Nanobody recognition of a DtxR family transcriptional regulator

A phenylalanine presents its ring on the helical surface of this DtxR family transcriptional regulator, offering a nanobody a nonpolar foothold beside a charged glutamate. All structures and binding outcomes described here are computed predictions, not measurements.

Target sequence: MKIREAVENYLEKIYIEIHKKGKVRQADICSAMHYSRPTVSIMLRDLRDKGYIHIDEKGFLSLTEKGTEIAGRVFERHCIIAAVLMFWGVTEETAMEDACKIEHDISDESFESIRKYYQNIKKCNHTDKMQ

Starting nanobody: QVQLQESGGGLVQPGGSLRLSCAASGDNYYLLSIGWYRQAPGHQRELVAVKYLSYPPQYTESVKGRFTISRDNARKMVYLQMNSLKPEDTAVYYCNADIISFSYDHFRFGDYWGQGTQVTVSS

Here is the predicted structure of the unmutated complex.
């Protein structure tokens, strides 16, 4: 579980950084995750060898289809949890940080209940549009 | 910056069909949900159909079996196919999206609405 969590965290971070910056290198991941270059280098090589990422001739990272599917699913779950936390008054930055921790520690059943709650909140808010 | 633009509204006879389109423009965003709401004069806005990510779409009961929401991620489009239209379907139809915008340091959650497109079903 903790090893899969680490793989998912790296893939999600790469996904996020690509959306933020467009072009992403190992140094960007080191900065974003606050890990040493040797630690990140080992993990990125492992992810490449397992077919989750590509590293081009200039050192730019991209996600494979396999990597994108995992990163996208993890990101969706984190965003739904964060949205509920924000509805309760948590700031955007804190909500995203805490959603990452929460997602890794809860069951699929609990996540599905949170997702349904989010969908119900959105429906209720949008059907009674105030001025 | 994300903008939603609806199209496809118009006048149609009862039993007819229309297809509404919603284009989401902009870069560096992720769609959490996208859907359609409608509002008739003197009524509250109501849900019609919504698509959340990879989950099955949800419909209000009065349109089930007649309306179909679909999403084209490559073109950043969402569609509402409306079949067997009835006079009670007459309303302004709004596209709505929950969006995450990316910036260098943060995520920004946003709730965006289009300006609406009129659908009129009358003899």

Numbering runs sequentially along each chain, with no antibody scheme. The phenylalanine is target F75, initially met by binder Y30 in CDR1 and F102 in CDR3. Each step alters the parent, meaning the best design so far.

Step 1. The way I read the prediction, Y to I at position 30 is a large gain for binding. The tyrosine rests on target F75, whereas the isoleucine touches target Y15, H19 and F75. A compact, branched side chain seems to fit among these rings better than another ring does. Elsewhere, binder L53 gains a backbone hydrogen bond to target E76, and binder F102 trades target F75 for I16. This variant becomes the parent.

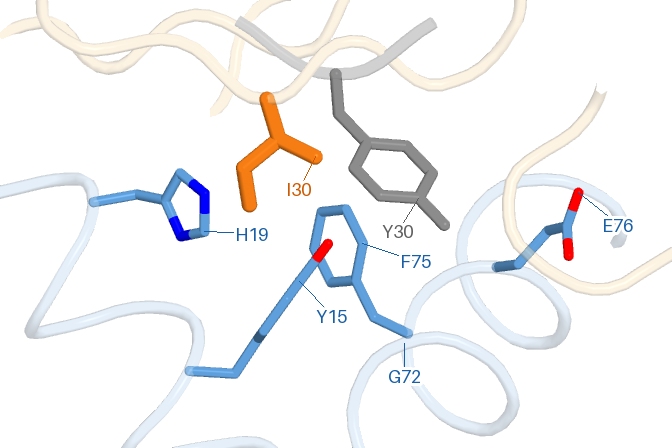
Y to I at binder position 30, with the old side chain gray, the new one orange, and target Y15, H19, G72, F75 and E76 blue. The close-ups each come from a single predicted structure, whose polar contacts are dashed; the discussion ignores those that don't recur across predictions.

Step 2. Against the parent, D to S at position 105 likely ties on predicted binding. The CDR3 aspartate forms a salt bridge with target K20, which the serine only grazes. The charge pair apparently adds little, perhaps because water competes for both partners. The parent stays.

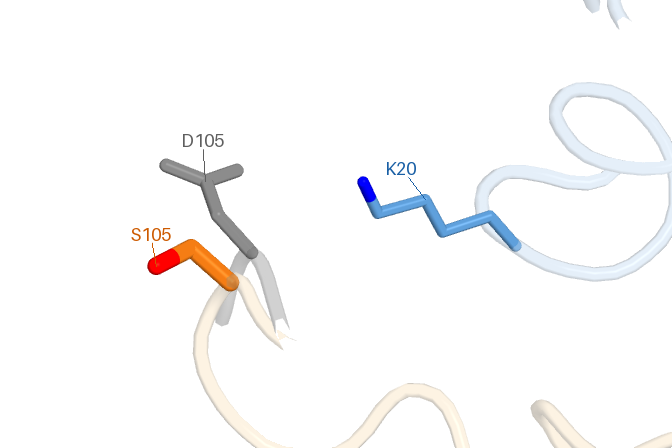
D to S at binder position 105, with target K20.

Step 3. S to R at position 54 and F to I at position 109, applied together, yield a much looser binder in the model. In CDR2, the arginine loses serine's side-chain hydrogen bond to target E76 but adds a salt bridge to target E69. In CDR3, the phenylalanine spans target C79, A82, M86, E92 and M96, with a backbone hydrogen bond to E92; isoleucine reaches only C79 and A83. The lost coverage is a plausible cause, though neither change is tested alone. Both are dropped.

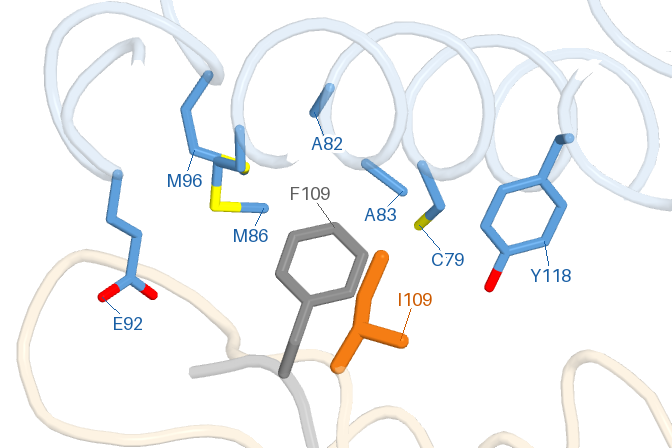
F to I at binder position 109, with target C79, A82, A83, M86, E92 and M96.

Step 4. N to T at position 28 with I to P at position 30 probably impairs binding severely, according to the model. In the parent, binder N28 brushes target H19 and K20, while binder I30 sits among the target's rings. The variant cannot be placed reliably, so its contacts are unknown. Proline may distort CDR1 by restricting its backbone, but that is conjecture. The parent stands.

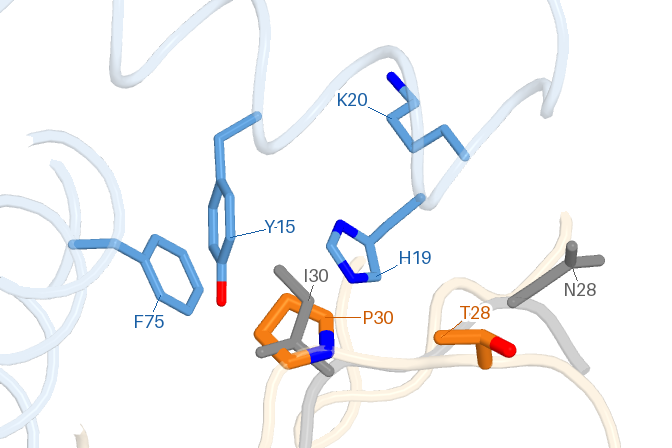
N to T at position 28 and I to P at position 30, laid onto the parent's pose, with target Y15, H19, K20 and F75.

Step 5. As I see it, I to L at position 30 with I to Y at position 100 is a large loss for predicted binding. Leucine keeps isoleucine's partners, and the CDR3 tyrosine adds target M96 to existing contacts with F75 and C79. However, binder F109 comes away from target C79, A82 and E92. The bulkier tyrosine may crowd it, although the leucine could also contribute. Neither change is kept.

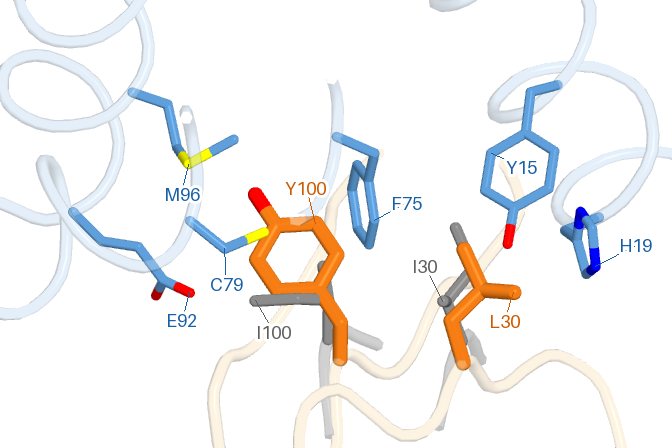
I to L at position 30 and I to Y at position 100, with target Y15, H19, F75, C79, E92 and M96.

Step 6. Against the parent, S to G at position 33 with Y to F at position 55 likely loses heavily on computed binding. Glycine gives up a faint contact with target K122. The CDR2 phenylalanine stays on target F111 and R115 but exchanges E76 for I80, and binder L53 loses its backbone hydrogen bond to E76. A weaker hold on that glutamate, a more flexible CDR1, or both could be responsible. The parent is retained.

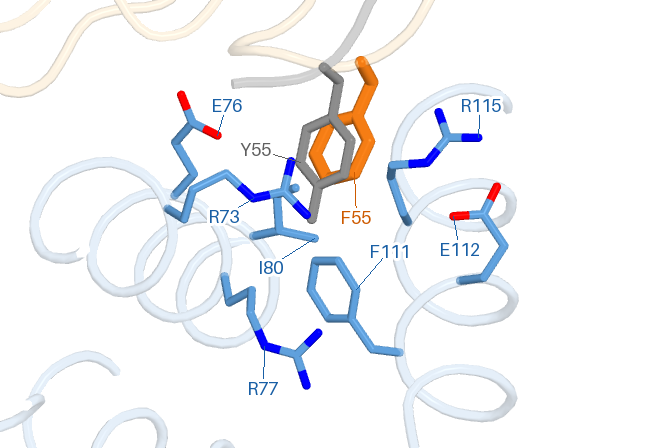
Y to F at binder position 55, with target E76, I80, F111 and R115.

Step 7. L to I at position 53 and D to E at position 111, applied to this nanobody, yield a tighter predicted binder. The CDR2 isoleucine preserves the contacts with target E76 and adds target G72. In CDR3, aspartate scarcely reaches target H126, while glutamate, one methylene longer, lies against it and forms a hydrogen bond. Either added contact could explain the gain, and both changes enter the parent.

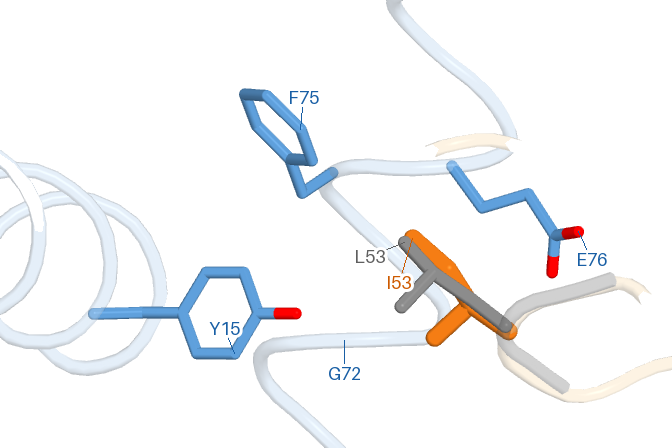
L to I at binder position 53, with target Y15, G72, F75 and E76.

Step 8. S to T at position 54 probably makes no difference to modelled binding. Threonine retains the contact with target R73 and both the backbone and side-chain hydrogen bonds to target E76. It also touches target G72, to no evident benefit. The two small hydroxyl-bearing residues appear interchangeable here, and serine stays.

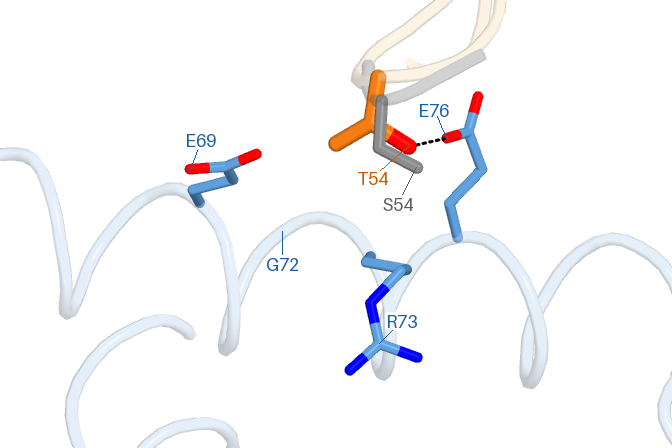
S to T at binder position 54, with target E69, G72, R73 and E76.

Step 9. To my eye, I to S at position 30 with F to K at position 107 is a major loss for predicted binding. In the parent, binder I30 and the CDR3 residue F107 both meet target F75, with F107 also covering target I16 and M96. The variant docks differently: serine skims target M86 and E92, while lysine lies on target F87 and bonds to its backbone. Making both side chains polar plausibly removes the pose's hydrophobic anchor. The pair is discarded.

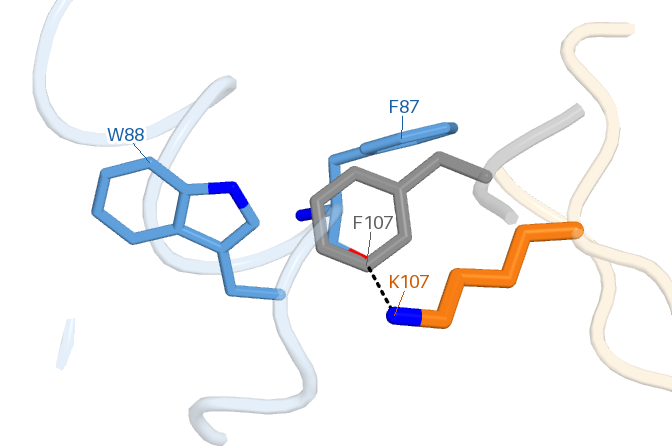
F to K at binder position 107, with the parent laid onto the variant's pose and target F87 and W88 drawn.

Step 10. Against the parent, I to R at position 30 with Q to R at position 58 is expected to lose badly on binding. Binder Q58 in CDR2 has only a glancing contact with target Q119, while binder I30 occupies the ring cluster. No dependable pose emerges for the variant, so contacts cannot explain the result, though a long, charged side chain may suit that cluster poorly. The parent stays.

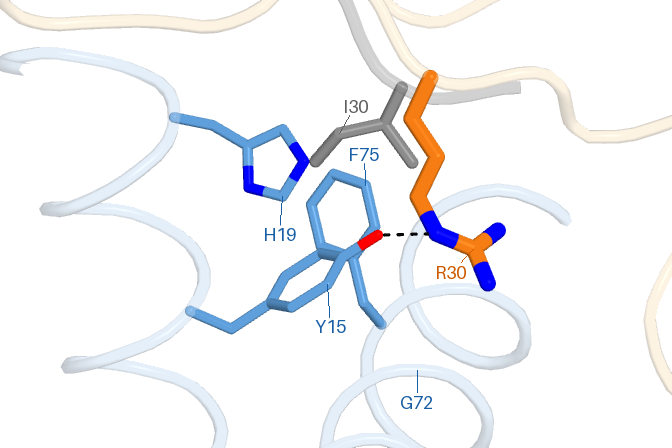
I to R at binder position 30, with target Y15, H19, G72 and F75.

Step 11. Y to S at position 55 and F to L at position 102, applied together, yield a binder computed to hold more tightly. Tyrosine lies against target E76, F111 and R115; serine instead makes backbone and side-chain hydrogen bonds to E76, while binder S54 loses its side-chain bond to that residue. Leucine keeps target H19 and K20 but leaves I16. Binder L32 gains target I80 and binder Y52 gains E76, suggesting that smaller side chains let the loops settle. The credit cannot be divided, and both changes are carried forward.

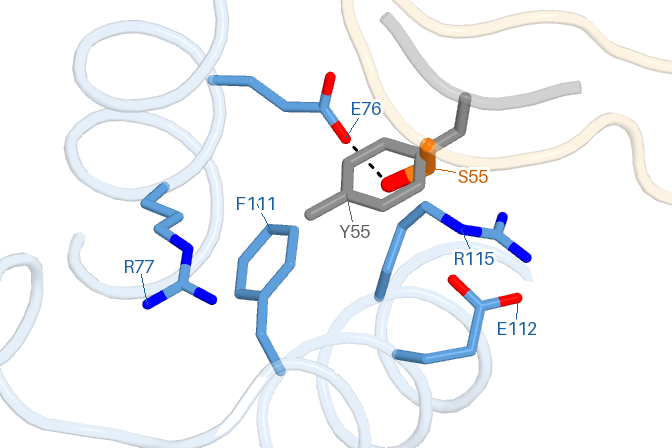
Y to S at binder position 55, with target E76, R77, F111, E112 and R115.

Step 12. D to P at position 98 with L to I at position 102 probably impairs binding greatly, by the model's account. Isoleucine meets target H19 and K20 just as leucine does. Proline in CDR3 still touches target K122, but loses aspartate's salt bridge to it and the hydrogen bond to target Y118. Those missing bonds, or proline's rigidity, make position 98 the likelier cause. Neither change is adopted.

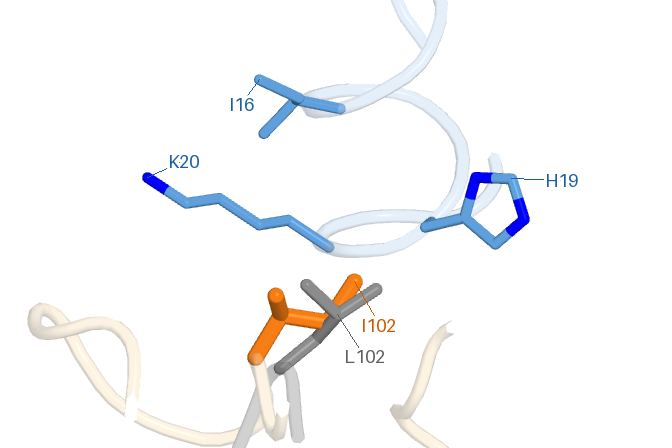
L to I at binder position 102, with target I16, H19 and K20.

Step 13. The way I see it, I to L at position 30 with I to Y at position 53 is a loss for predicted binding. Leucine again keeps the same partners. Tyrosine leaves target F75, reaching target R73 and bonding to the backbone of T68, while binder S55 switches its hydrogen bonds from target E76 to E112 and R115. The ring may displace CDR2, though a cost from leucine cannot be excluded. The parent stands.

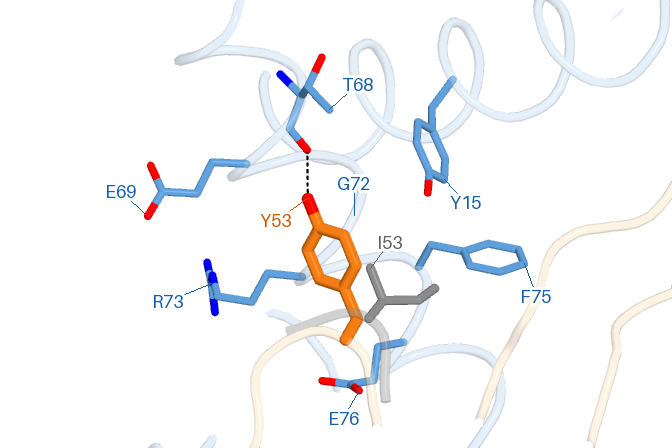
I to Y at binder position 53, with target T68, G72, R73, F75 and E76.

Step 14. Against the parent, I to N at position 53 with S to H at position 54 likely loses by a wide margin on modelled binding. Asparagine keeps the backbone bond to target E76 but none of isoleucine's packing against G72, F75 and E76. Histidine adds target G72, and binder S55 again leaves target E76 for E112 and R115. The new contacts apparently fail to replace the old ones. Both changes are dropped.

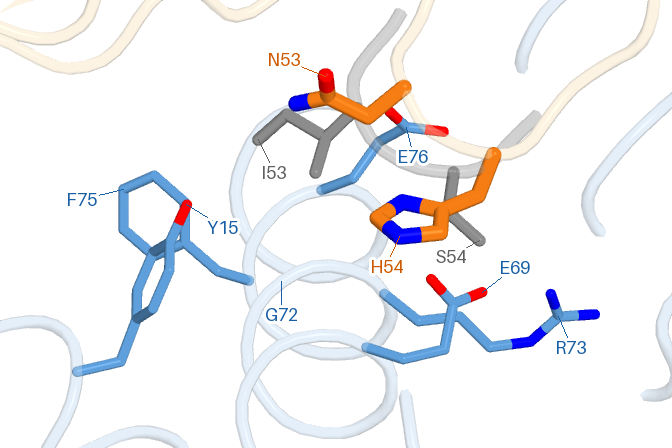
I to N at position 53 and S to H at position 54, with target G72, R73, F75 and E76.

Step 15. L to G at position 32, applied to this nanobody, yields a looser predicted binder. The CDR1 leucine lies across target E76, C79 and I80, whereas glycine makes no lasting contact. Binder Y52 also slips off target Y118. Removing the side chain presumably leaves a gap against the helix and may loosen the loop. Leucine stays.

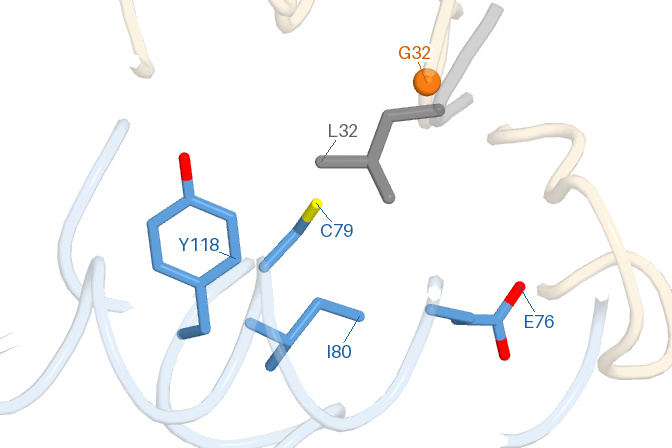
L to G at binder position 32, with target E76, C79, I80 and Y118.

Step 16. S to G at position 55 with E to S at position 111 probably impairs binding, as computed. Glycine loses serine's hydrogen bonds to target E76, although binder S54 recovers its side-chain bond there. Serine at 111 lets go of target H126 and merely grazes D128. Either loss of polar contact could account for the decline, and the parent is kept.

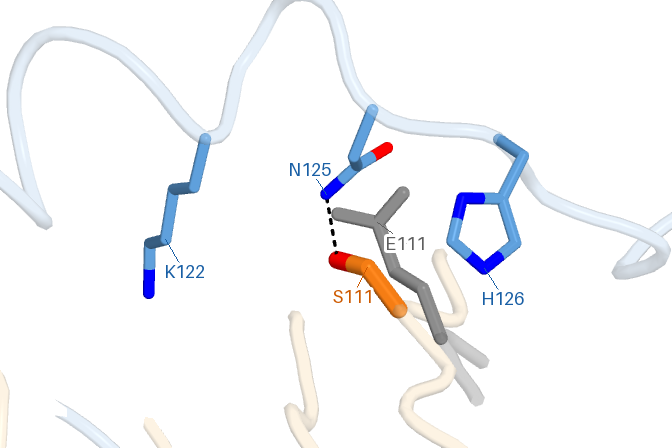
E to S at binder position 111, with target K122, N125 and H126.

The best design overall comes from step 11 and differs from the start by binder I30, I53, S55, L102 and E111. It is predicted to bind far better than the starting nanobody, through a confidently modelled interface.

Final nanobody: QVQLQESGGGLVQPGGSLRLSCAASGDNYILLSIGWYRQAPGHQRELVAVKYISSPPQYTESVKGRFTISRDNARKMVYLQMNSLKPEDTAVYYCNADIISLSYDHFRFGEYWGQGTQVTVSS

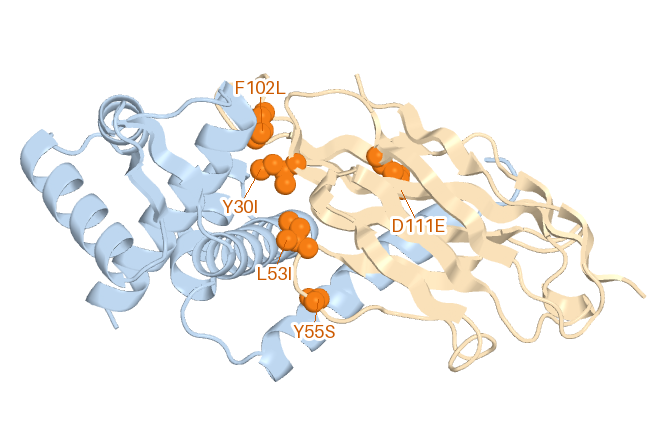
The final complex, with the target pale blue, the binder pale orange, and side chains that differ from the start as orange spheres.

The predictions favor a hydrophobic center over target F75 and C79. The clearest evidence, from single changes, supports isoleucine at binder position 30 among the target's rings and leucine at 32 against the helix. Paired changes suggest keeping branched aliphatic side chains at 53 and 100 and phenylalanines at 107 and 109.

Around that center, the favored designs supply polar partners: small hydroxyl-bearing residues at binder positions 54 and 55 for target E76, aspartate at 98 for target Y118 and K122, and glutamate at 111 for target H126. The salt bridge from binder position 105 appears dispensable. The predictions argue against glycine at 32 and, less directly because the changes come in pairs, against proline at 30 or 98, polar or charged residues in the hydrophobic center, tyrosine at 53 or 100, and a smaller side chain at 109.